The starting design is a 68-residue minibinder modelled against the [ribosomal protein bS18]-alanine N-acetyltransferase of Gammaproteobacteria. Its third helix lies against the target's strands and a short loop joining two of them, while its second helix, an internal loop and its C-terminal tail add further contacts. All structures and binding outcomes here are computed predictions, not measurements.

Target sequence: MPKPRVRPAVAADLDILCRIEASAALSPWDRSRFEDSLARHRMLVLLANGDPCGFAVFRQVLDEAEVLNIAVAPVHCRKGFGRCLLRAGLDLLAGEVRCLHLEVRAGNEPAMALYRSEGFQRVGLRRSYYPAPGGREDAVLMRLDLP

Starting binder sequence: SFADATVEEAMELIEEYAREQGIGPNYSELDTEEALQEVVDYLKSLGVSEKTAREALKRFMREAPRPQ

Backbone model:
Amino acid sequence: MPKPRVRPAVAADLDILCRIEASAALSPWDRSRFEDSLARHRMLVLLANGDPCGFAVFRQVLDEAEVLNIAVAPVHCRKGFGRCLLRAGLDLLAGEVRCLHLEVRAGNEPAMALYRSEGFQRVGLRRSYYPAPGGREDAVLMRLDLP
Amino acid sequence: SFADATVEEAMELIEEYAREQGIGPNYSELDTEEALQEVVDYLKSLGVSEKTAREALKRFMREAPRPQ
């Protein structure tokens, strides 16, 4: 199985990042949000055989960080790419932050299973936080404490 | 003096600071090390403890509404 490569995103990636986001997300970021994060946050792209297949965005605030977005193109799901992106971000943040926060749709079982397996613990809930077909969906708040 | 400010009260002070600077509802202008430290220093100048200022800022940035 070919090993993916993870690198920092660059401006030339913006078109493909928007396409991955649109294919993977129920409420996709628009381009301006990617542009803001490229300028201000830590954004990583995962490539398999030279093809961008996923991305992750991490924001550091003082001694804590947050996963602002993480997505893998649906045709590349279930290949460990989400875990690969998450671990690359943890390596980038190592020694700089004491914890990593995220929010995830309550119905996103694959993502929650990934986060639990990486040691994230549920720390809260925001009711009716995300828009969803037929109504709204809760956000589960999770935190990973780092040594 | 805000020496006894709660994290929630300090978060309200951060929102006022941002409004006075013309920042928001997109708070991305605060997402640099220099801007974050300036907010901490501002809160401390009002008497907020450094611990409370830092906790409030971390929570404010995490909870602030995000653009679509």
């Amino acid at each position: 199985m070919p090993k993916p490569r993870v690198r920092p995103a660059v401006a030339a990636d913006l078109d493909i990042l928007c396409r991955i986001e649109a294919s993977a997300a129920l409420s996709p970021w628009d381009r301006s949000r990617f542009e803001d994060s490229l300028a201000r946050h830590r954004m990583l792209v995962l490539l398999a055989n030279g093809d961008p297949c996923g991305f992750a965005v991490f924001r550091q605030v003082l001694d804590e960080a947050e996963v602002l977005n993480i997505a893998v193109a649906p045709v590349h799901c279930r290949k460990g790419f989400g875990r690969c992106l998450l671990r690359a971000g943890l390596d980038l943040l190592a020694g700089e932050v004491r914890c990593l926060h995220l929010e995830v749709r309550a119905g996103n079982e694959p993502a929650m299973a990934l986060y639990r397996s990486e040691g994230f613990q549920r720390v809260g809930l925001r009711r009716s936080y995300y828009p969803a077909p037929g109504g709204r969906e809760d956000a589960v708040l999770m935190r990973l404490d780092l040594p | 003096s805000f020496a006894d400010a709660t994290v929630e009260e300090a978060m309200e002070l951060i929102e006022e600071y941002a409004r006075e600077q013309g920042i928001g509802p997109n708070y991305s202008e605060l997402d640099t090390e220099e801007a974050l430290q300036e907010v901490v220093d501002y809160l401390k100048s009002l008497g907020v403890s450094e611990k409370t200022a830092r906790e409030a800022l971390k929570r404010f940035m995490r909870e602030a509404p995000r653009p679509q």

Binder Leu36, Arg54, Lys58 and Met61 gather around a small hydrophobic patch, target Val61 and Leu62. Beside it, binder Lys58, Arg62 and Arg66 form salt bridges with an acidic strip made of target Asp63, Glu64 and Glu66. In the binder's internal loop, Ser28 and Asp31 meet a more basic area around target Arg40, His41 and Arg59. Every mutation is in the binder, and each round is compared with the parent sequence, the best design up to that point.

Round 1 makes S28E, at a loop serine that rests on target Arg40 and shares a backbone hydrogen bond with it. Predicted affinity is essentially unchanged, and the serine stays. The glutamate keeps both contacts while bringing its negative charge near target Asp36. A bond made through the backbone probably depends little on the side chain.

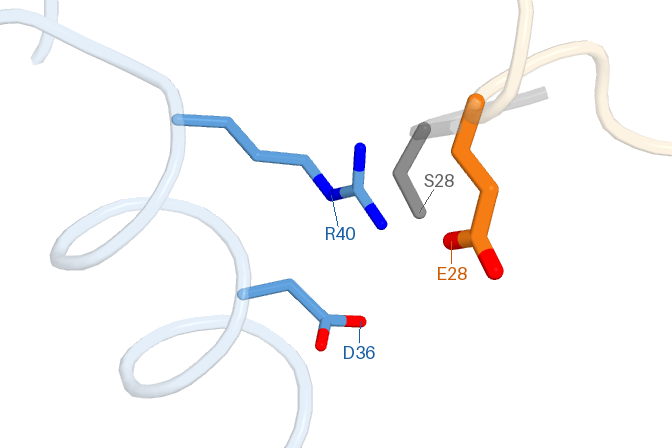
S28E beside target Asp36 and Arg40, with the old side chain gray, the new one orange and target residues blue. Each close-up shows one of several predicted models, with close polar atoms joined by dashes; only those that persist from model to model count as bonds in the text.

Round 2 tries R62W in the third helix, where the arginine forms a salt bridge with target Glu64 and leans on His101. Predicted affinity decreases. The tryptophan reaches target Arg59, Val61, Glu64, Ala65, Glu66 and His101, and even hydrogen-bonds to Glu64. However, the charge pairing is gone, as is a bridge from binder Glu55 to target Arg98. Wider contact apparently cannot replace a positive charge facing the acidic strip.

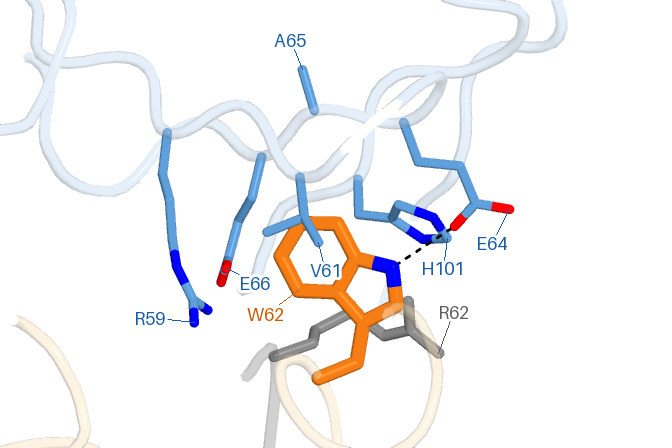
R62W among target Arg59, Val61, Glu64, Ala65, Glu66 and His101.

In round 3, E29K+E63W replaces two glutamates that only graze the target, at Arg40 and Arg126 respectively. The pair lowers predicted affinity. Binder Lys29 remains at the fringe of Arg40, while Trp63 settles against Arg126. Removing negative charges near two target arginines may cost more than the new packing returns, though the two mutations cannot be judged separately.

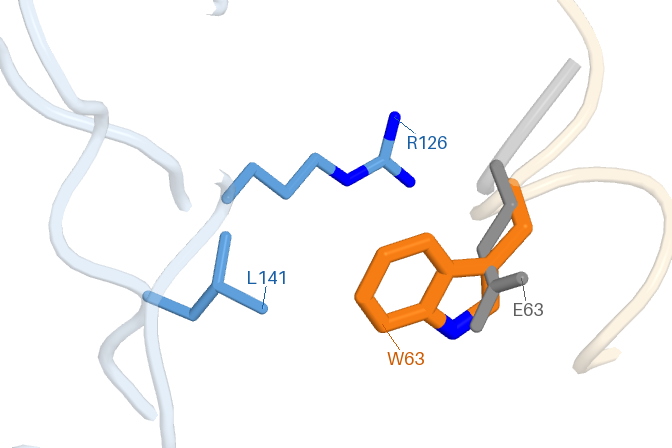
E63W with target Arg126 and Leu141.

Round 4 introduces M61Q at a third-helix methionine that lies against target Val61 and has a backbone hydrogen bond to Arg59. Predicted affinity holds about level, so the parent sequence stands. Glutamine preserves both contacts, suggesting that a flexible side chain of similar length serves here. Elsewhere, binder Ser28 trades its bond to target Arg40 for one to Asp36, and binder Glu55 loses its bridge to target Arg98, which therefore seems dispensable.

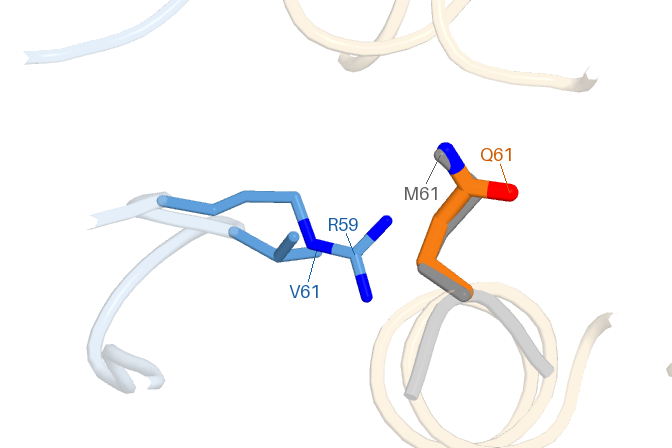
M61Q next to target Arg59 and Val61.

Round 5 combines E29W+R62Y, changing the glutamate at the edge of target Arg40 and the arginine that engages target Glu64 and His101. Predicted affinity decreases sharply. The binder can no longer be placed reliably, so its new contacts are unknown. The result fits a need for positive charge at position 62, but Trp29 may share the blame.

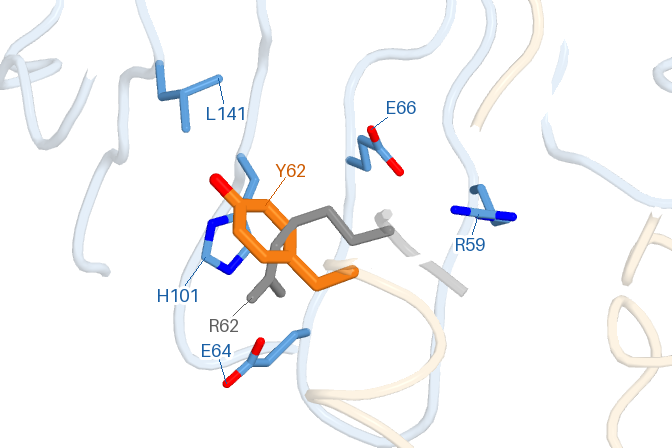
R62Y with target Arg59, Glu64, Glu66, His101 and Leu141.

With M61F, round 6 returns to the methionine that contacts target Val61 and Arg59. The outcome is a decrease in predicted affinity. Phenylalanine keeps the old contacts and adds packing against Arg59. Binder Arg62 gains a backbone bond to target Arg126, while the Ser28 bond and Glu55 bridge disappear. M61Q shed those same two without penalty, albeit with a replacement bond at Ser28, so the rigid, bulky ring is a plausible cause.

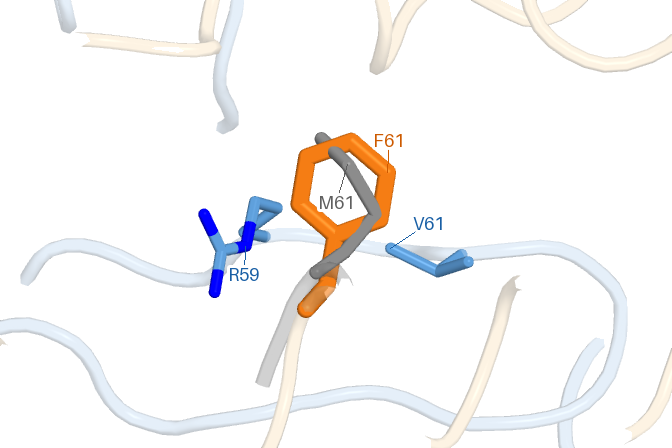
M61F next to target Arg59 and Val61.

Round 7, V40T+R54Q, alters two neighbours of target Leu62: second-helix Val40 brushes it, and third-helix Arg54 sits against it. Predicted affinity goes down. Gln54 still meets the leucine, but Thr40 has no lasting contact. A more polar rim around the hydrophobic patch could be responsible, as could the loss of positive charge near the acidic strip.

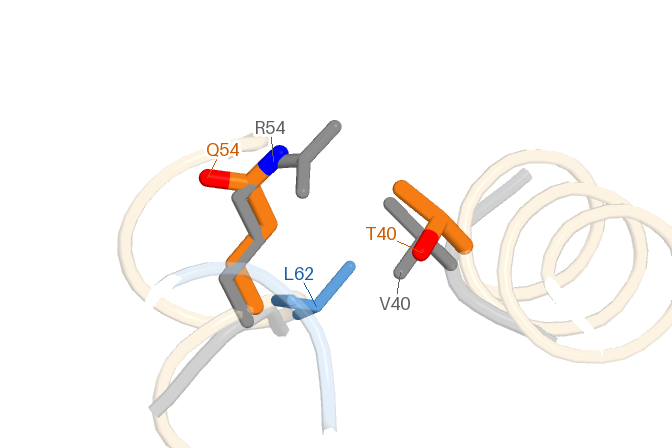
V40T+R54Q around target Leu62.

Round 8 tests S28E+T52V, changing the serine on target Arg40 together with a third-helix threonine outside the interface. There is no appreciable change in predicted affinity, and neither mutation is kept. Glu28 again holds the backbone bond to Arg40 and now also touches the like-charged target Asp36. Val52 stays clear of the target, which probably explains why this resembles S28E alone.

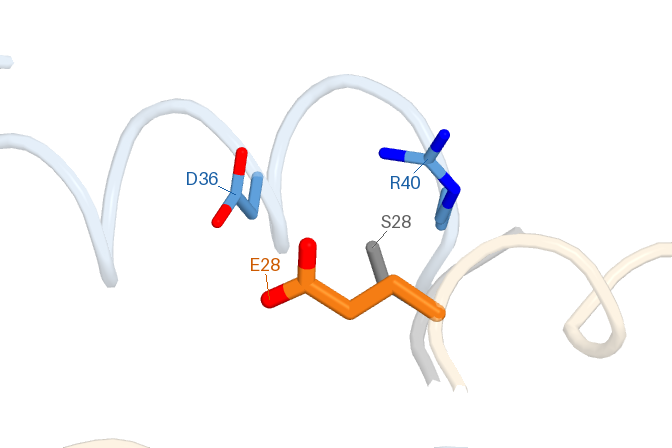
S28E with target Asp36 and Arg40.

Round 9 applies D31Q+K58R. Binder Asp31 touches target Arg40, hydrogen-bonds to His41 and forms a salt bridge with Arg59. Binder Lys58 lies across target Val61 and Leu62 and pairs with Asp63 and Glu64. A large decrease in predicted affinity follows, and the model yields no trustworthy arrangement of the complex. Glutamine removes the charge that matched Arg59, and arginine's broader tip may fit poorly near target Arg98. Either or both could account for the loss.

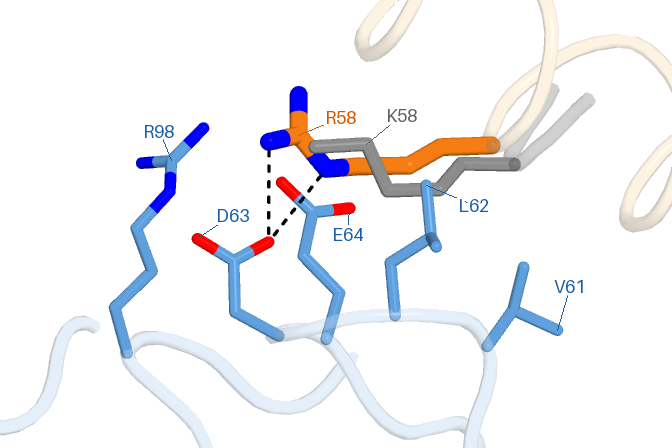
K58R with target Val61, Leu62, Asp63, Glu64 and Arg98.

Round 10 makes L36H in the second helix, where the leucine rests on target Val61. Predicted affinity increases, and L36H enters the parent sequence. Histidine keeps that contact, and binder Leu57 now lies against Val61 as well. The flat ring may let the third helix settle more closely over the hydrophobic patch, since the histidine itself shows no new polar bond to the target.

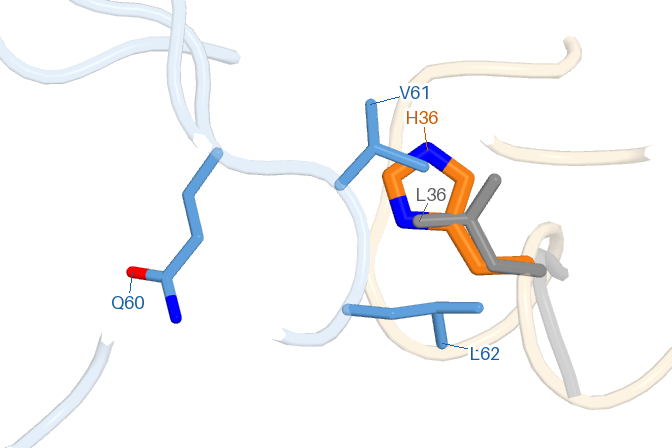
L36H beside target Gln60, Val61 and Leu62.

Round 11 brings K58M+R66Y. Binder Lys58 spans the hydrophobic patch and the acidic strip, while Arg66 in the tail now bridges to target Glu66 and Glu103. Together the mutations decrease predicted affinity. Met58 retains the packing against target Val61, Leu62 and Glu64 but cannot form salt bridges, and Tyr66 finds no stable partner. Hydrophobic contact seems insufficient once both charges are removed.

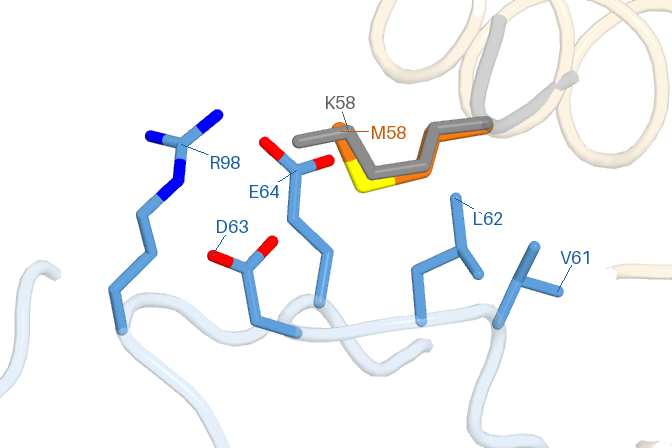
K58M with target Val61, Leu62, Asp63, Glu64 and Arg98.

In round 12, K58Y changes only the lysine that covers target Val61 and Leu62 and pairs with Asp63 and Glu64. Predicted affinity falls steeply, and no dependable binding geometry emerges. As a single mutation, this shows that position 58 is sensitive in its own right. Tyrosine probably both forfeits the charge pairing and crowds a site suited to a slender chain.

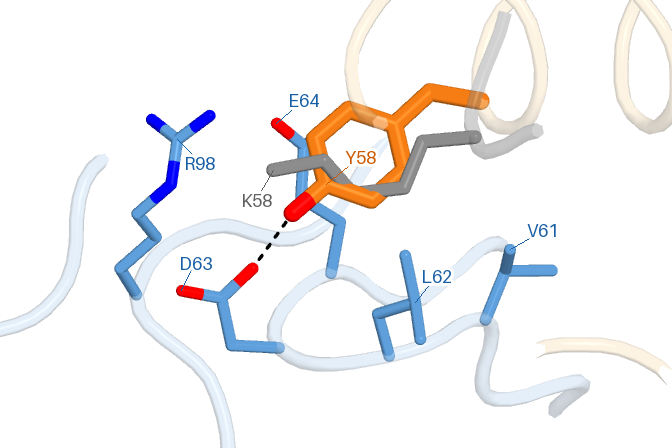
K58Y with target Val61, Leu62, Asp63, Glu64 and Arg98.

Round 13 tries E29R+R54I, at the glutamate skimming target Arg40 and the arginine lying on target Leu62. Relative to the parent sequence, predicted affinity decreases. Arg29 makes no persistent contact, and Ile54 still touches Leu62, but binder Lys58 loses its packing on target Val61 and its bridge to Glu64. A branched residue one helical turn away may disturb that lysine, and Arg29 may also be repelled by target Arg40.

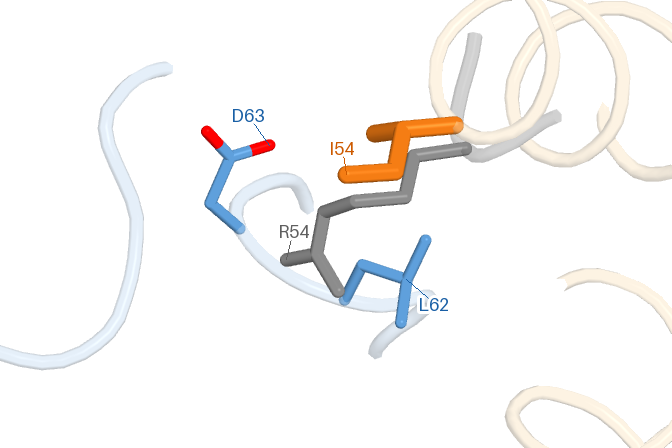
R54I near target Leu62 and Asp63.

Round 14 introduces K51E+R66K. Binder Lys51 has no regular target partner, whereas Arg66 pairs with target Glu66 and Glu103, close to the like-charged Arg59. Predicted affinity increases, and both mutations are carried forward. Lys66 keeps both bridges and gains packing against target Leu68, despite lying near Arg59 and Arg126. The narrower lysine may fit this mixed-charge site better, although a longer-range effect of Glu51 cannot be excluded.

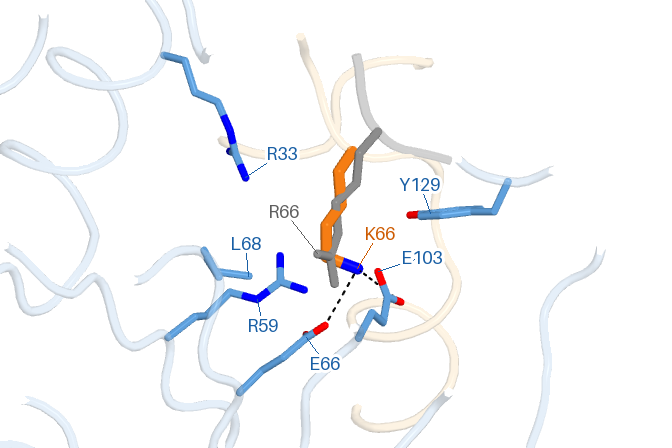
R66K among target Arg33, Arg59, Glu66, Leu68, Glu103 and Tyr129.

Round 15, R19K+E29D, changes a first-helix arginine outside the interface and the loop glutamate at the margin of target Arg40. Predicted affinity stays much the same, and the pair is not adopted. Lys19 remains out of contact, while Asp29 forms a salt bridge with Arg40. A bridge at the rim of an interface may add little because water competes for both charges.

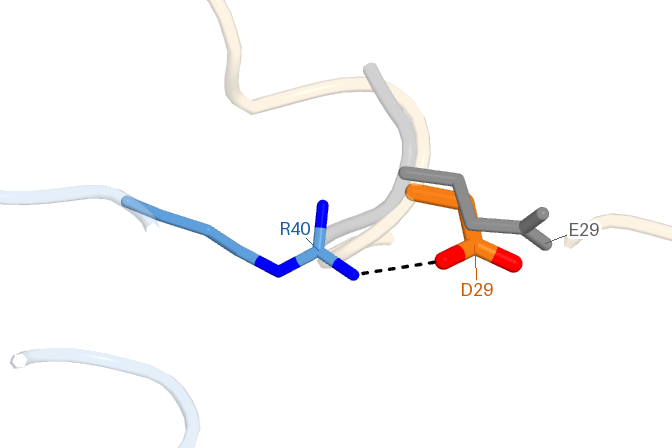
E29D facing target Arg40.

Round 16 makes E38M+F60A in the second and third helices, where neither residue steadily touches the target. The mutations leave predicted affinity about where it was and are set aside. Neither replacement engages the target, which likely explains the indifference.

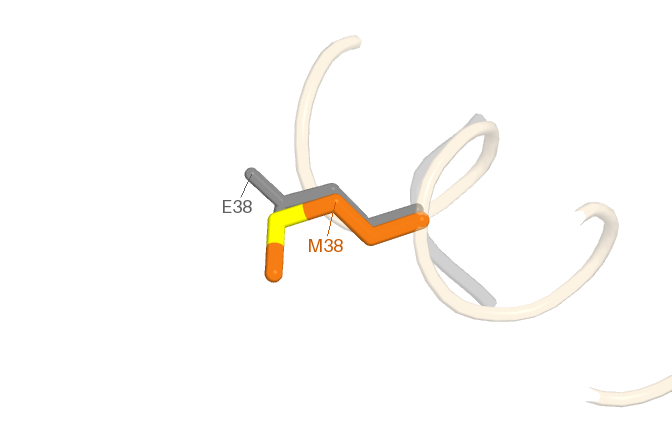
E38M, with no target residue close enough to draw.

In round 17, R19K+S49P alters the first helix and a loop, both at positions without a consistent target contact. Predicted affinity is effectively unaltered, and the parent sequence is retained. The new residues also lie outside the interface, and the loop appears to tolerate proline's restricted backbone.

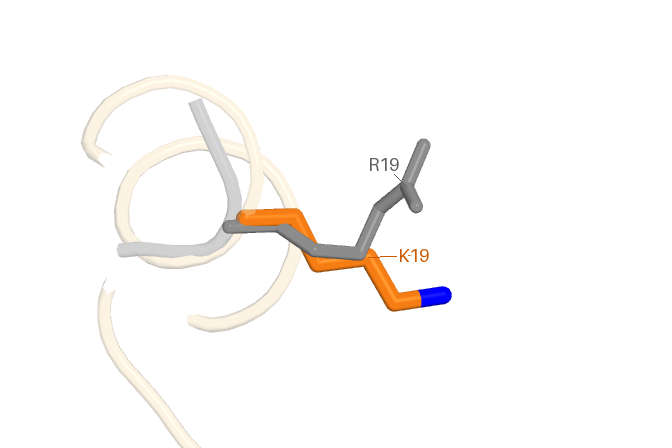
R19K, with no target residue within drawing distance.

Round 18 tests K58N. In the current parent sequence, the lysine lies against target Leu62 and Glu64 and bridges to Asp63. The mutation decreases predicted affinity. Asparagine touches target Val61 and Glu64 but gives up Leu62 and the bridge. Binder Arg54 takes over the pairing with Asp63, and binder Val40 and Arg62 gain contacts with target Leu62 and Glu66 respectively. These adjustments seem unable to replace lysine's combination of reach and charge.

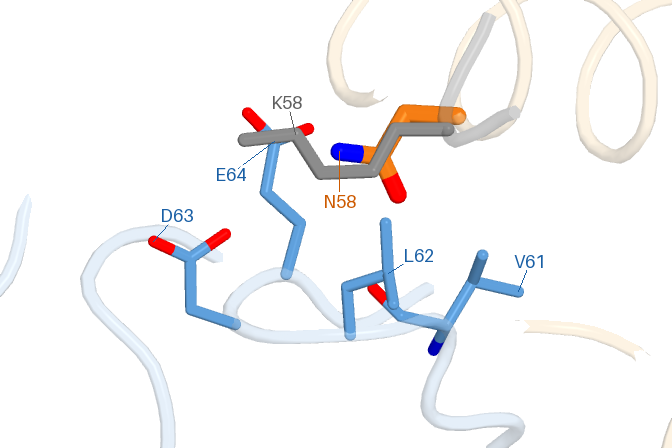
K58N with target Val61, Leu62, Asp63 and Glu64.

Round 19 applies E16A to a first-helix glutamate that has no sustained contact with the target. Predicted affinity shows no real shift, and the mutation is not kept. The alanine is likewise out of contact, so this side chain probably matters little to the interface.

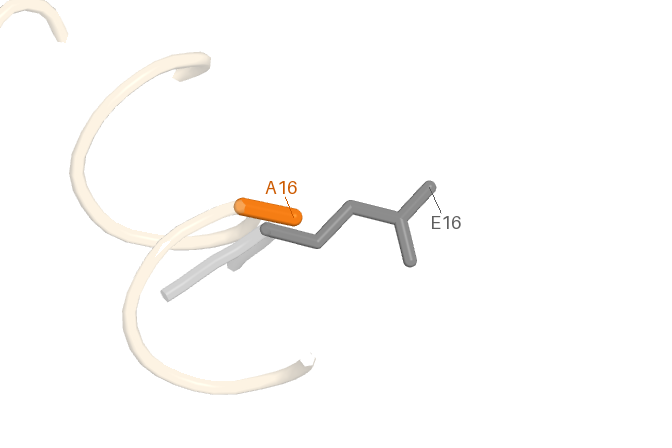
E16A, with no target residue near enough to show.

The best design overall is the one from round 14, carrying L36H+K51E+R66K. Its predicted affinity is far higher than that of the starting design, and its interface is modelled with confidence.

Final binder sequence: SFADATVEEAMELIEEYAREQGIGPNYSELDTEEAHQEVVDYLKSLGVSEETAREALKRFMREAPKPQ

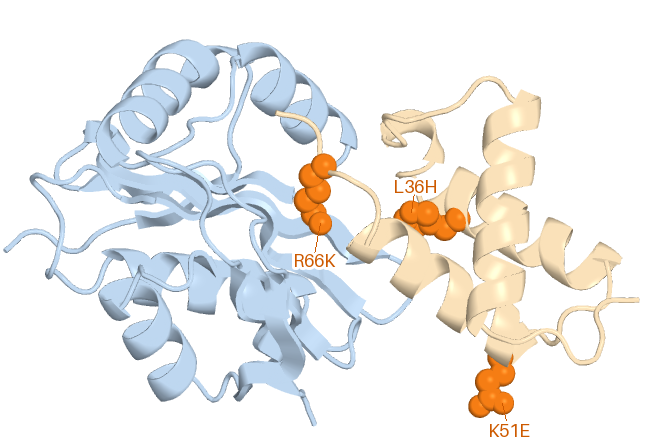
The whole final complex, with the target pale blue, the binder pale orange and the side chains of L36H+K51E+R66K as orange spheres.

The predictions favor a binder that covers target Val61 and Leu62 while offering long, positively charged side chains to the neighbouring acids. Binder His36, Arg54, Leu57 and Met61 provide the cover, with histidine preferred to leucine at 36 and either methionine or glutamine accepted at 61. Binder Lys58 links the patch to target Asp63, Arg62 pairs with target Glu64, and Lys66 reaches target Glu66, Glu103 and Leu68, though its advantage over arginine is seen only alongside K51E. On the basic side, binder Asp31 complements target His41 and Arg59 and looks worth preserving, although it is never changed alone.

The predictions disfavor aromatic rings at binder positions 58, 61 and 62, even where they add contacts, and every design that replaces Lys58 fares worse. Replacing Arg54, or putting a basic or bulky residue at 29, also accompanies losses, but only in paired mutations. The changes tried at 16, 19, 28, 38, 49, 52 and 60 make little difference. Around the hydrophobic patch, matched charges on flexible side chains appear to do more for predicted affinity than added bulk.